# Side-chain swaps in a minibinder for a transposase zinc-binding domain protein

The target is a transposase zinc-binding domain-containing protein from Hyphomicrobiales.

Target sequence: MNHRIERNPTNGKIIPKRFTLEEIEEASANSYGLCLACGAEREACEPDARKYRCDACHHNTVYGAEEIALMGMMK

Starting binder sequence: HLRKRLLRHSLKLLKYIKDPKVVKDLQDVVRMLMGGKFDADILKKFAKHLEKAVKNKEVKKFFKGDKKFGKELKKDIKELKKVIKEVEKDPNQ

In silico complex, binder last:
Amino acid sequence: MNHRIERNPTNGKIIPKRFTLEEIEEASANSYGLCLACGAEREACEPDARKYRCDACHHNTVYGAEEIALMGMMK
Amino acid sequence: HLRKRLLRHSLKLLKYIKDPKVVKDLQDVVRMLMGGKFDADILKKFAKHLEKAVKNKEVKKFFKGDKKFGKELKKDIKELKKVIKEVEKDPNQ
């Protein structure tokens, strides 16, 4: 089980990760995506990437920096 | 459309611009754009920050290296001003 994945204890659904602006800026600068399920980085993701497969947790939850910002997934 | 383009352009500038005042203003723009809902006052702050940014010496130097980006951003600022006028006429768009 991936320890970085957090789940709502009531319904078992994955609680999406939120990222600092600095993390979003770094993802944008280095052209990598961020996984909303486990927080892992994925190289070679365009800024508008959506639902790419995460190599760490295997969920299709990797998004580009631009998409993460548009979705409001900042902390 | 405009929110996405402004966000893309702001993140692109943040990759290259180091002037702390411009960085701070652009980070504030990104935070506001990520917040979702906009009234005319928030949009005016966007326009003010962006207009200051495009006049900044380091940003102008970056535009010389990427003229297409500079033209696109200036066009988006003009479009933002038009949106502000429309929101002021009908605040519940």

All structures and effects on binding here are computed predictions, not measurements.

## Round 1: L11P

L11, in the binder's first helix, only grazes target S28 and E66. Is the L11P version a better binder than the starting design, our parent sequence?

Prediction: No, it is a poorer binder. The variant cannot be placed reliably on the target, probably because proline disrupts the helix.

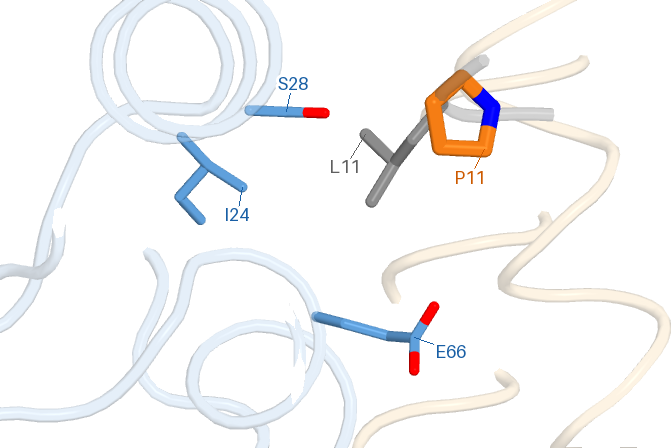
L11P overlaid on the parent's pose near target I24, S28 and E66, with the old side chain gray, the new one orange and target residues blue. The close-ups each come from a single predicted structure, whose polar contacts are dashed; some don't hold up in repeat predictions, and the text doesn't count them.

## Round 2: R3I

Binder R3, early in helix 1, rests against target L70 and hydrogen-bonds to its backbone. Does R3I improve binding?

Prediction: No, modelled binding worsens, and no dependable binding mode emerges. Isoleucine cannot offer that side-chain hydrogen bond and may be too short to reach the target.

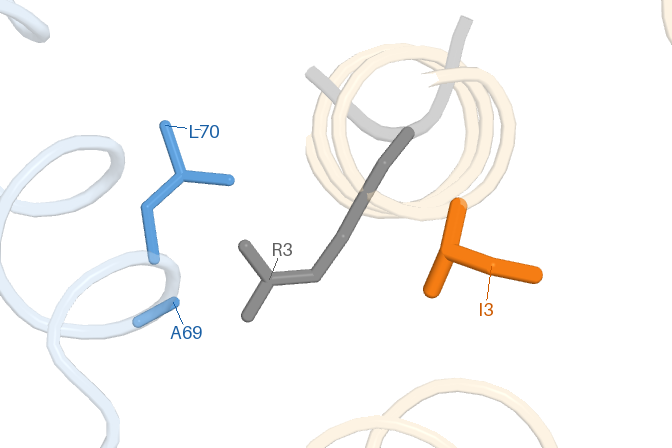
R3I beside target A69 and L70.

## Round 3: R8Q/K15W

On binder helix 1, R8 forms a salt bridge with target E66, while K15 lies against target S28 and A29. Would we expect R8Q/K15W to bind less well than the parent sequence?

Prediction: Yes, weaker binding is expected. The new contacts are uncertain. Losing the charge pair is a plausible cause, but the two swaps cannot be judged separately.

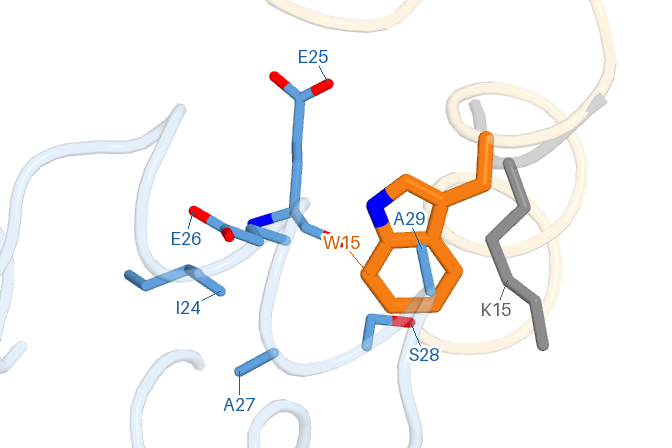
K15W overlaid on the parent's pose, with target residues I24 through A29.

## Round 4: M34L

M34, on binder helix 2, nestles among target I24, A69, G72 and M74. Does M34L make a better binder than the parent sequence?

Prediction: No, it makes a poorer one, with no reliable placement. Both residues are hydrophobic, but branched leucine may fit this spot less easily than flexible methionine.

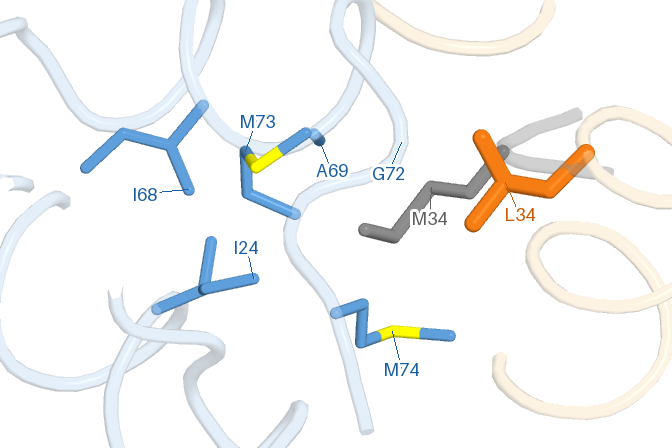
M34L among target I24, I68, A69, G72, M73 and M74.

## Round 5: R8L/Q27H

Binder R8 pairs with target E66, and Q27 on binder helix 2 touches target L21 and hydrogen-bonds to E25. Does R8L/Q27H strengthen binding?

Prediction: No, computed binding weakens, and the geometry is unresolved. Leucine cannot form the salt bridge and histidine may miss the hydrogen bond, so either swap could be responsible.

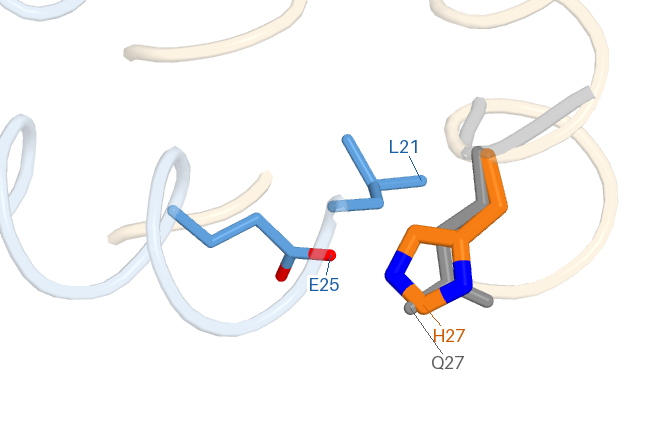
Q27H overlaid on the parent's pose near target L21 and E25.

## Round 6: K15Y

Binder K15 contacts S28 and A29 on a target helix. Should we anticipate weaker binding from K15Y?

Prediction: Yes, weaker binding is anticipated. There is no trustworthy complex to inspect, but a rigid ring may suit these small residues less well than lysine's pliable chain.

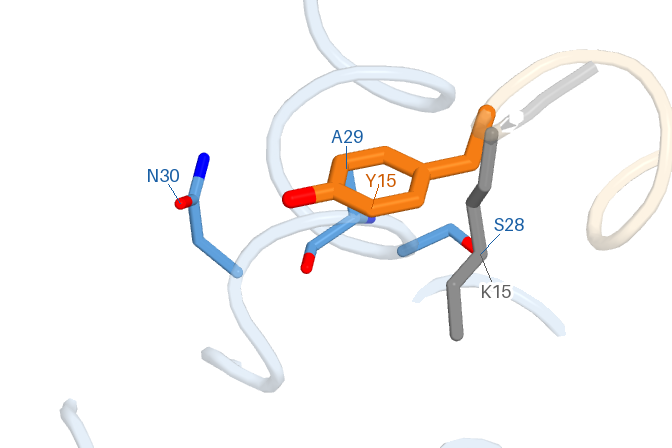
K15Y overlaid on the parent's pose near target S28, A29 and N30.

## Round 7: R8W

Binder R8 lies along target E66 and complements its charge. Which is the better binder, R8W or the parent sequence?

Prediction: The parent sequence. The variant's position is uncertain, and tryptophan's broad surface presumably cannot make up for the missing charge.

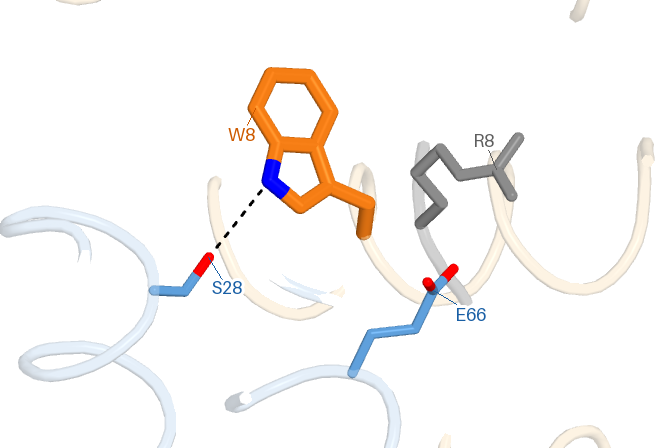
R8W beside target S28 and E66.

## Round 8: R8E

R8E reverses the charge of the binder residue that pairs with target E66. Does it improve binding?

Prediction: No, modelled binding is worse, so the starting design remains the parent sequence. No clear binding mode appears, plausibly because two acidic side chains repel where a salt bridge stood.

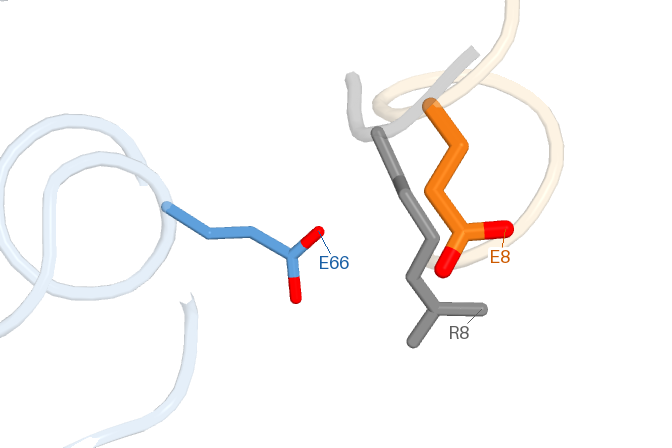
R8E overlaid on the parent's pose near target E66.

## Round 9: K4R/L33I

K4, on binder helix 1, touches target L70, while L33, on binder helix 2, makes no lasting target contact. Would we expect K4R/L33I to bind less well than the parent sequence?

Prediction: No, better binding is expected, and both swaps carry forward. R4 still touches target L70 and adds salt bridges to E66 and E67, while binder I33 only brushes L70. Binder L7 gains contact with target E66 and binder L11 with target S28, although binder R3 loses its hydrogen bond to the L70 backbone. Arginine's reach toward both glutamates is the likeliest explanation, but this round alone cannot divide the credit.

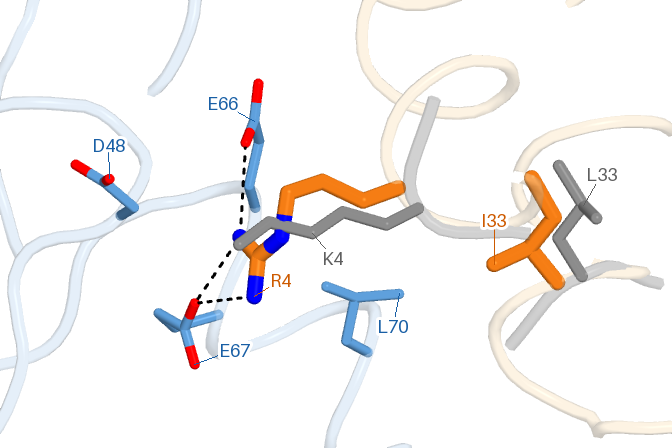
K4R/L33I with target D48, E66, E67 and L70.

## Round 10: Q27Y

Binder Q27 leans on target L21 and hydrogen-bonds to E25. Is the Q27Y version a better binder than the new parent sequence?

Prediction: No, it is a poorer binder. Tyrosine touches target L21 and E22, but the bond to E25 is gone. This suggests that a well-placed polar group is worth more here than added bulk.

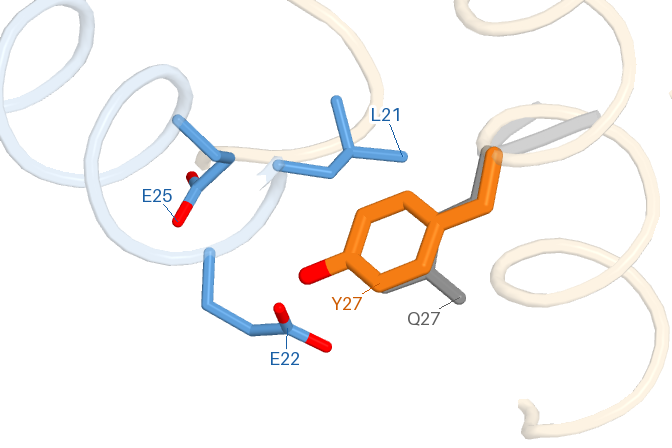
Q27Y beside target L21, E22 and E25.

## Round 11: M34S

Binder M34 now touches target A69, G72 and M74, where a target helix gives way to a loop. Does M34S improve binding?

Prediction: Yes, computed binding improves, and the swap joins the parent sequence. Serine keeps contact with target A69 and M74 and hydrogen-bonds to the A69 backbone, while binder R3 settles against target L70. Helix ends often leave backbone carbonyls available, which may explain why a small hydroxyl outdoes a large hydrophobic group.

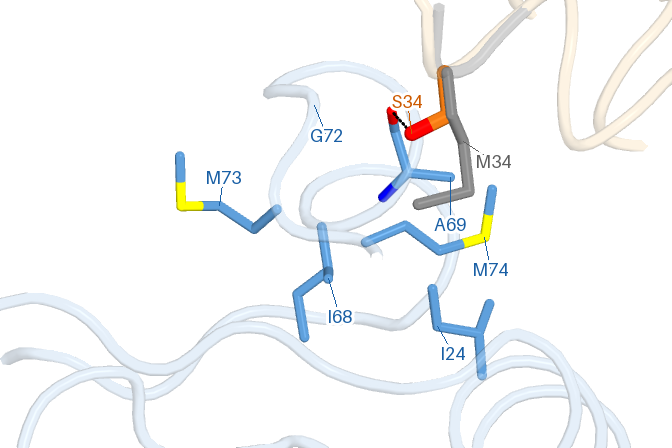
M34S among target I24, I68, A69, G72, M73 and M74.

## Round 12: R4K

Binder R4 forms salt bridges with target E66 and E67 and rests on L70. Should we anticipate weaker binding from R4K, which keeps the charge?

Prediction: Yes, weaker binding is anticipated. Lysine retains only the L70 contact. Binder R3, L11 and S34 lose touch with target L70, S28 and M74 respectively, though L11 picks up target E66. Because binder I33 stays put, this isolates the value of arginine, whose broad charged tip probably spans the glutamates as lysine's cannot.

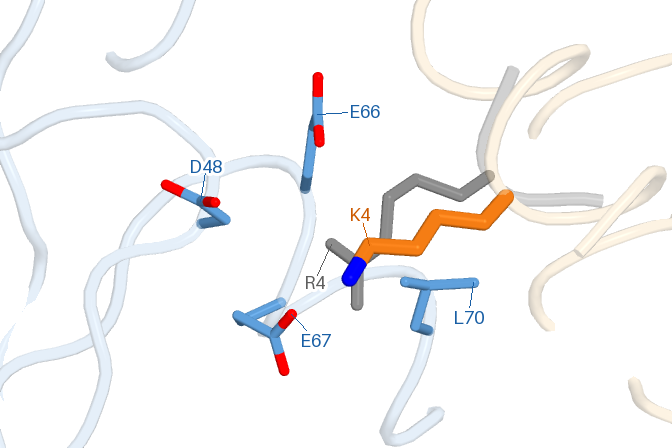
R4K with target D48, E66, E67 and L70.

## Round 13: L7Y/S34M

L7, on binder helix 1, sits against target E66, A69 and L70, and binder S34 bonds to the A69 backbone. Does L7Y/S34M make a better binder than the parent sequence?

Prediction: No, it makes a far poorer one, with no reliable placement. S34M undoes the gain of round 11. Tyrosine may also crowd the target helix, but L7Y is not tested alone.

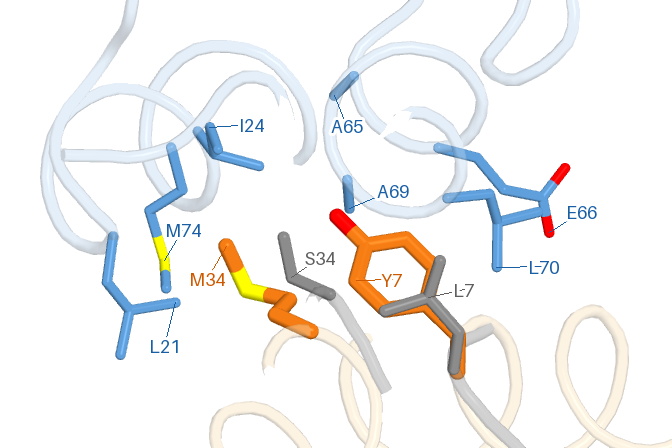
L7Y/S34M with target L21, I24, A65, E66, A69, L70 and M74.

## Round 14: R4L/V30M

Binder R4 engages target E66, E67 and L70, while V30, on binder helix 2, touches target L21. Does R4L/V30M strengthen binding?

Prediction: No, modelled binding is far worse, and the contacts cannot be read with confidence. Leucine's inability to form salt bridges probably matters, and the longer methionine may add a cost of its own.

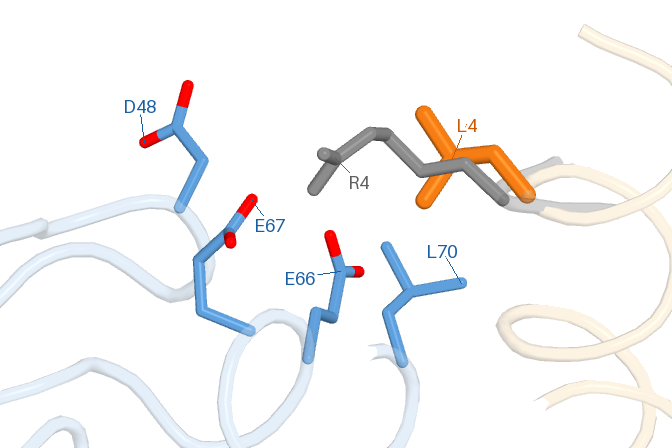
R4L with target D48, E66, E67 and L70.

## Round 15: F46M

F46 sits in binder helix 3 and has no persistent contact with the target. Would we expect F46M to bind less well than the parent sequence?

Prediction: No, better binding is expected, and the swap is kept. Methionine makes no steady contact either, so the interface contacts do not explain the gain. A change in how the binder's own helices fit together is one possibility.

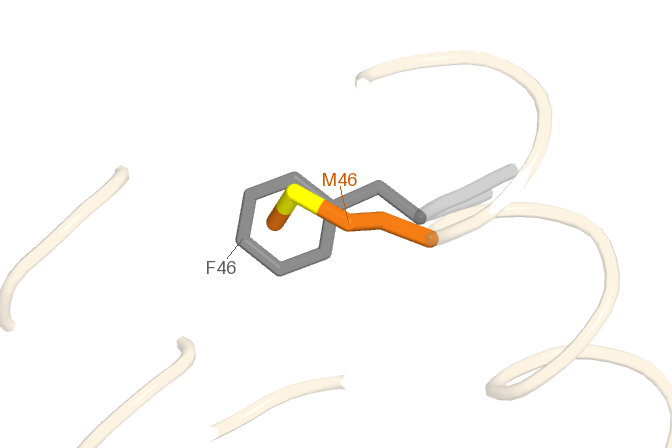
F46M, with no target residue close enough to be drawn.

## Round 16: R4F

Binder R4 still pairs with target E66 and E67 while lying against L70. Which is the better binder, R4F or the parent sequence?

Prediction: The parent sequence, by a wide margin. Phenylalanine keeps the L70 contact but forms no salt bridges, and binder L11 loses target S28. Hydrophobic contact alone seems insufficient beside this acidic patch.

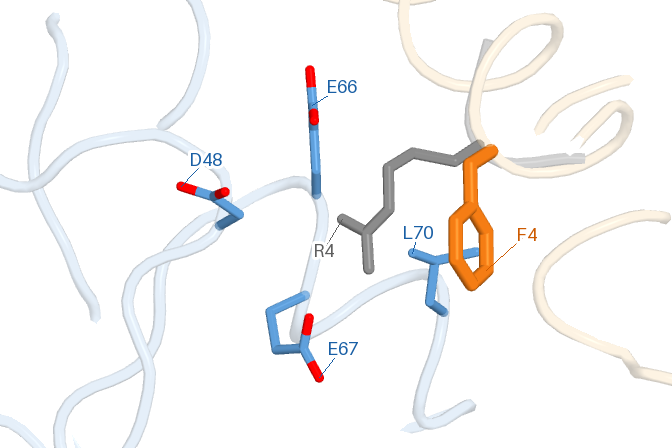
R4F with target D48, E66, E67 and L70.

## Round 17: R8N

Binder R8 retains its salt bridge to target E66. Does R8N, which substitutes a neutral polar side chain, improve binding?

Prediction: No, computed binding worsens. Asparagine touches E66 and even hydrogen-bonds to it, but apparently that does not replace a charge pair. This fits the losses with tryptophan and glutamate here.

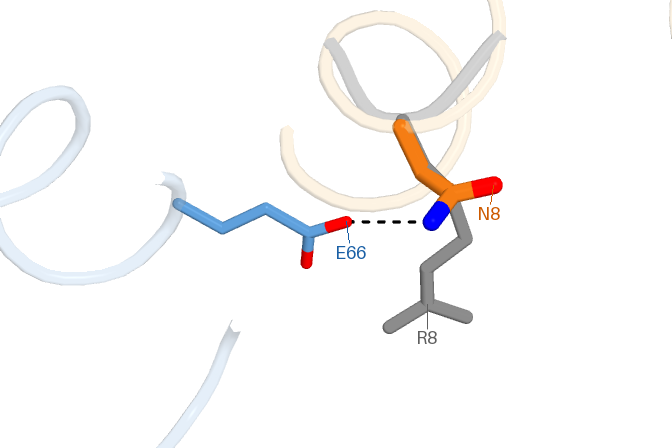
R8N beside target E66.

## Round 18: S34L

Binder S34 touches target A69 and M74 and hydrogen-bonds to the A69 backbone. Should we anticipate weaker binding from S34L?

Prediction: Yes, much weaker binding is anticipated. Leucine touches the same two residues but loses the hydrogen bond. Since it also trails methionine in round 4, its shape probably adds to the penalty.

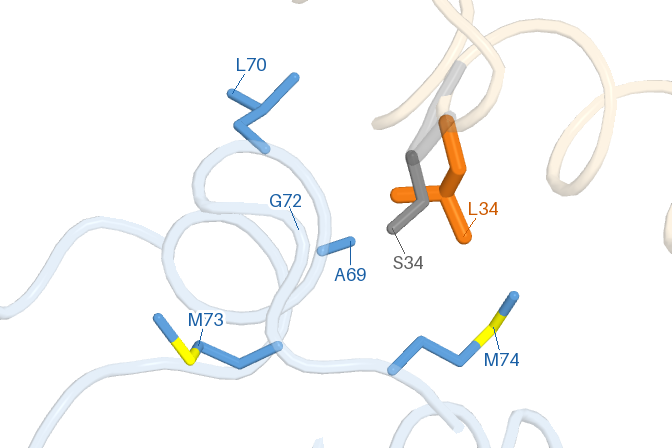
S34L among target A69, L70, G72, M73 and M74.

## The resulting design: K4R/L33I/M34S/F46M

The best design overall is the round 15 variant, which carries K4R/L33I/M34S/F46M. It is predicted to bind far better than the starting design, with a confidently modelled interface.

Final binder sequence: HLRRRLLRHSLKLLKYIKDPKVVKDLQDVVRMISGGKFDADILKKMAKHLEKAVKNKEVKKFFKGDKKFGKELKKDIKELKKVIKEVEKDPNQ

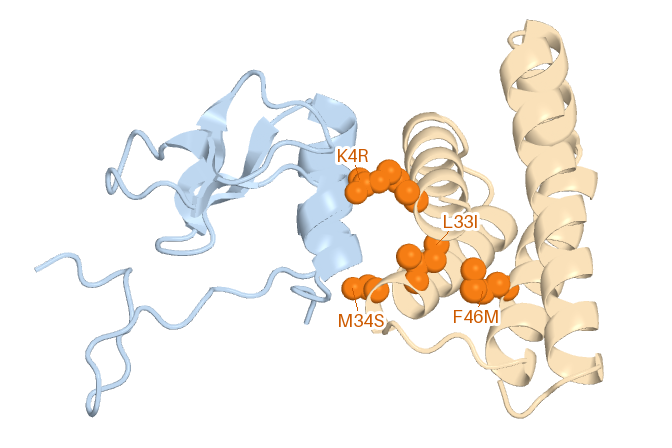
The whole final complex, with the target pale blue, the binder pale orange and the side chains changed by K4R/L33I/M34S/F46M as orange spheres.

## What does this target want from a binder?

On binder helix 1, the predictions favor arginine at positions 4 and 8, the first pairing with target E66 and E67 and the second with E66. Between them, binder L7 lies against target E66, A69 and L70, and binder R3 also covers L70. Farther along, binder L11, L14 and K15 meet target S28, E25 and A29 respectively.

On binder helix 2, they favor well-placed hydrogen bonds: glutamine at 27 for target E25, and a small serine at 34 for the backbone of target A69. Binder V30 and R31 cover target L21, with R31 also reaching M74. Away from the interface, methionine is preferred to phenylalanine at binder position 46. The separate worth of binder L7, L14, V30, R31 and I33 is untested.

The predictions argue against replacing arginine at binder position 4, even with lysine, and against removing the positive charge at 8. They also disfavor isoleucine at 3, proline at 11, tyrosine at 15 or 27, and a bulky hydrophobic side chain at 34, especially leucine.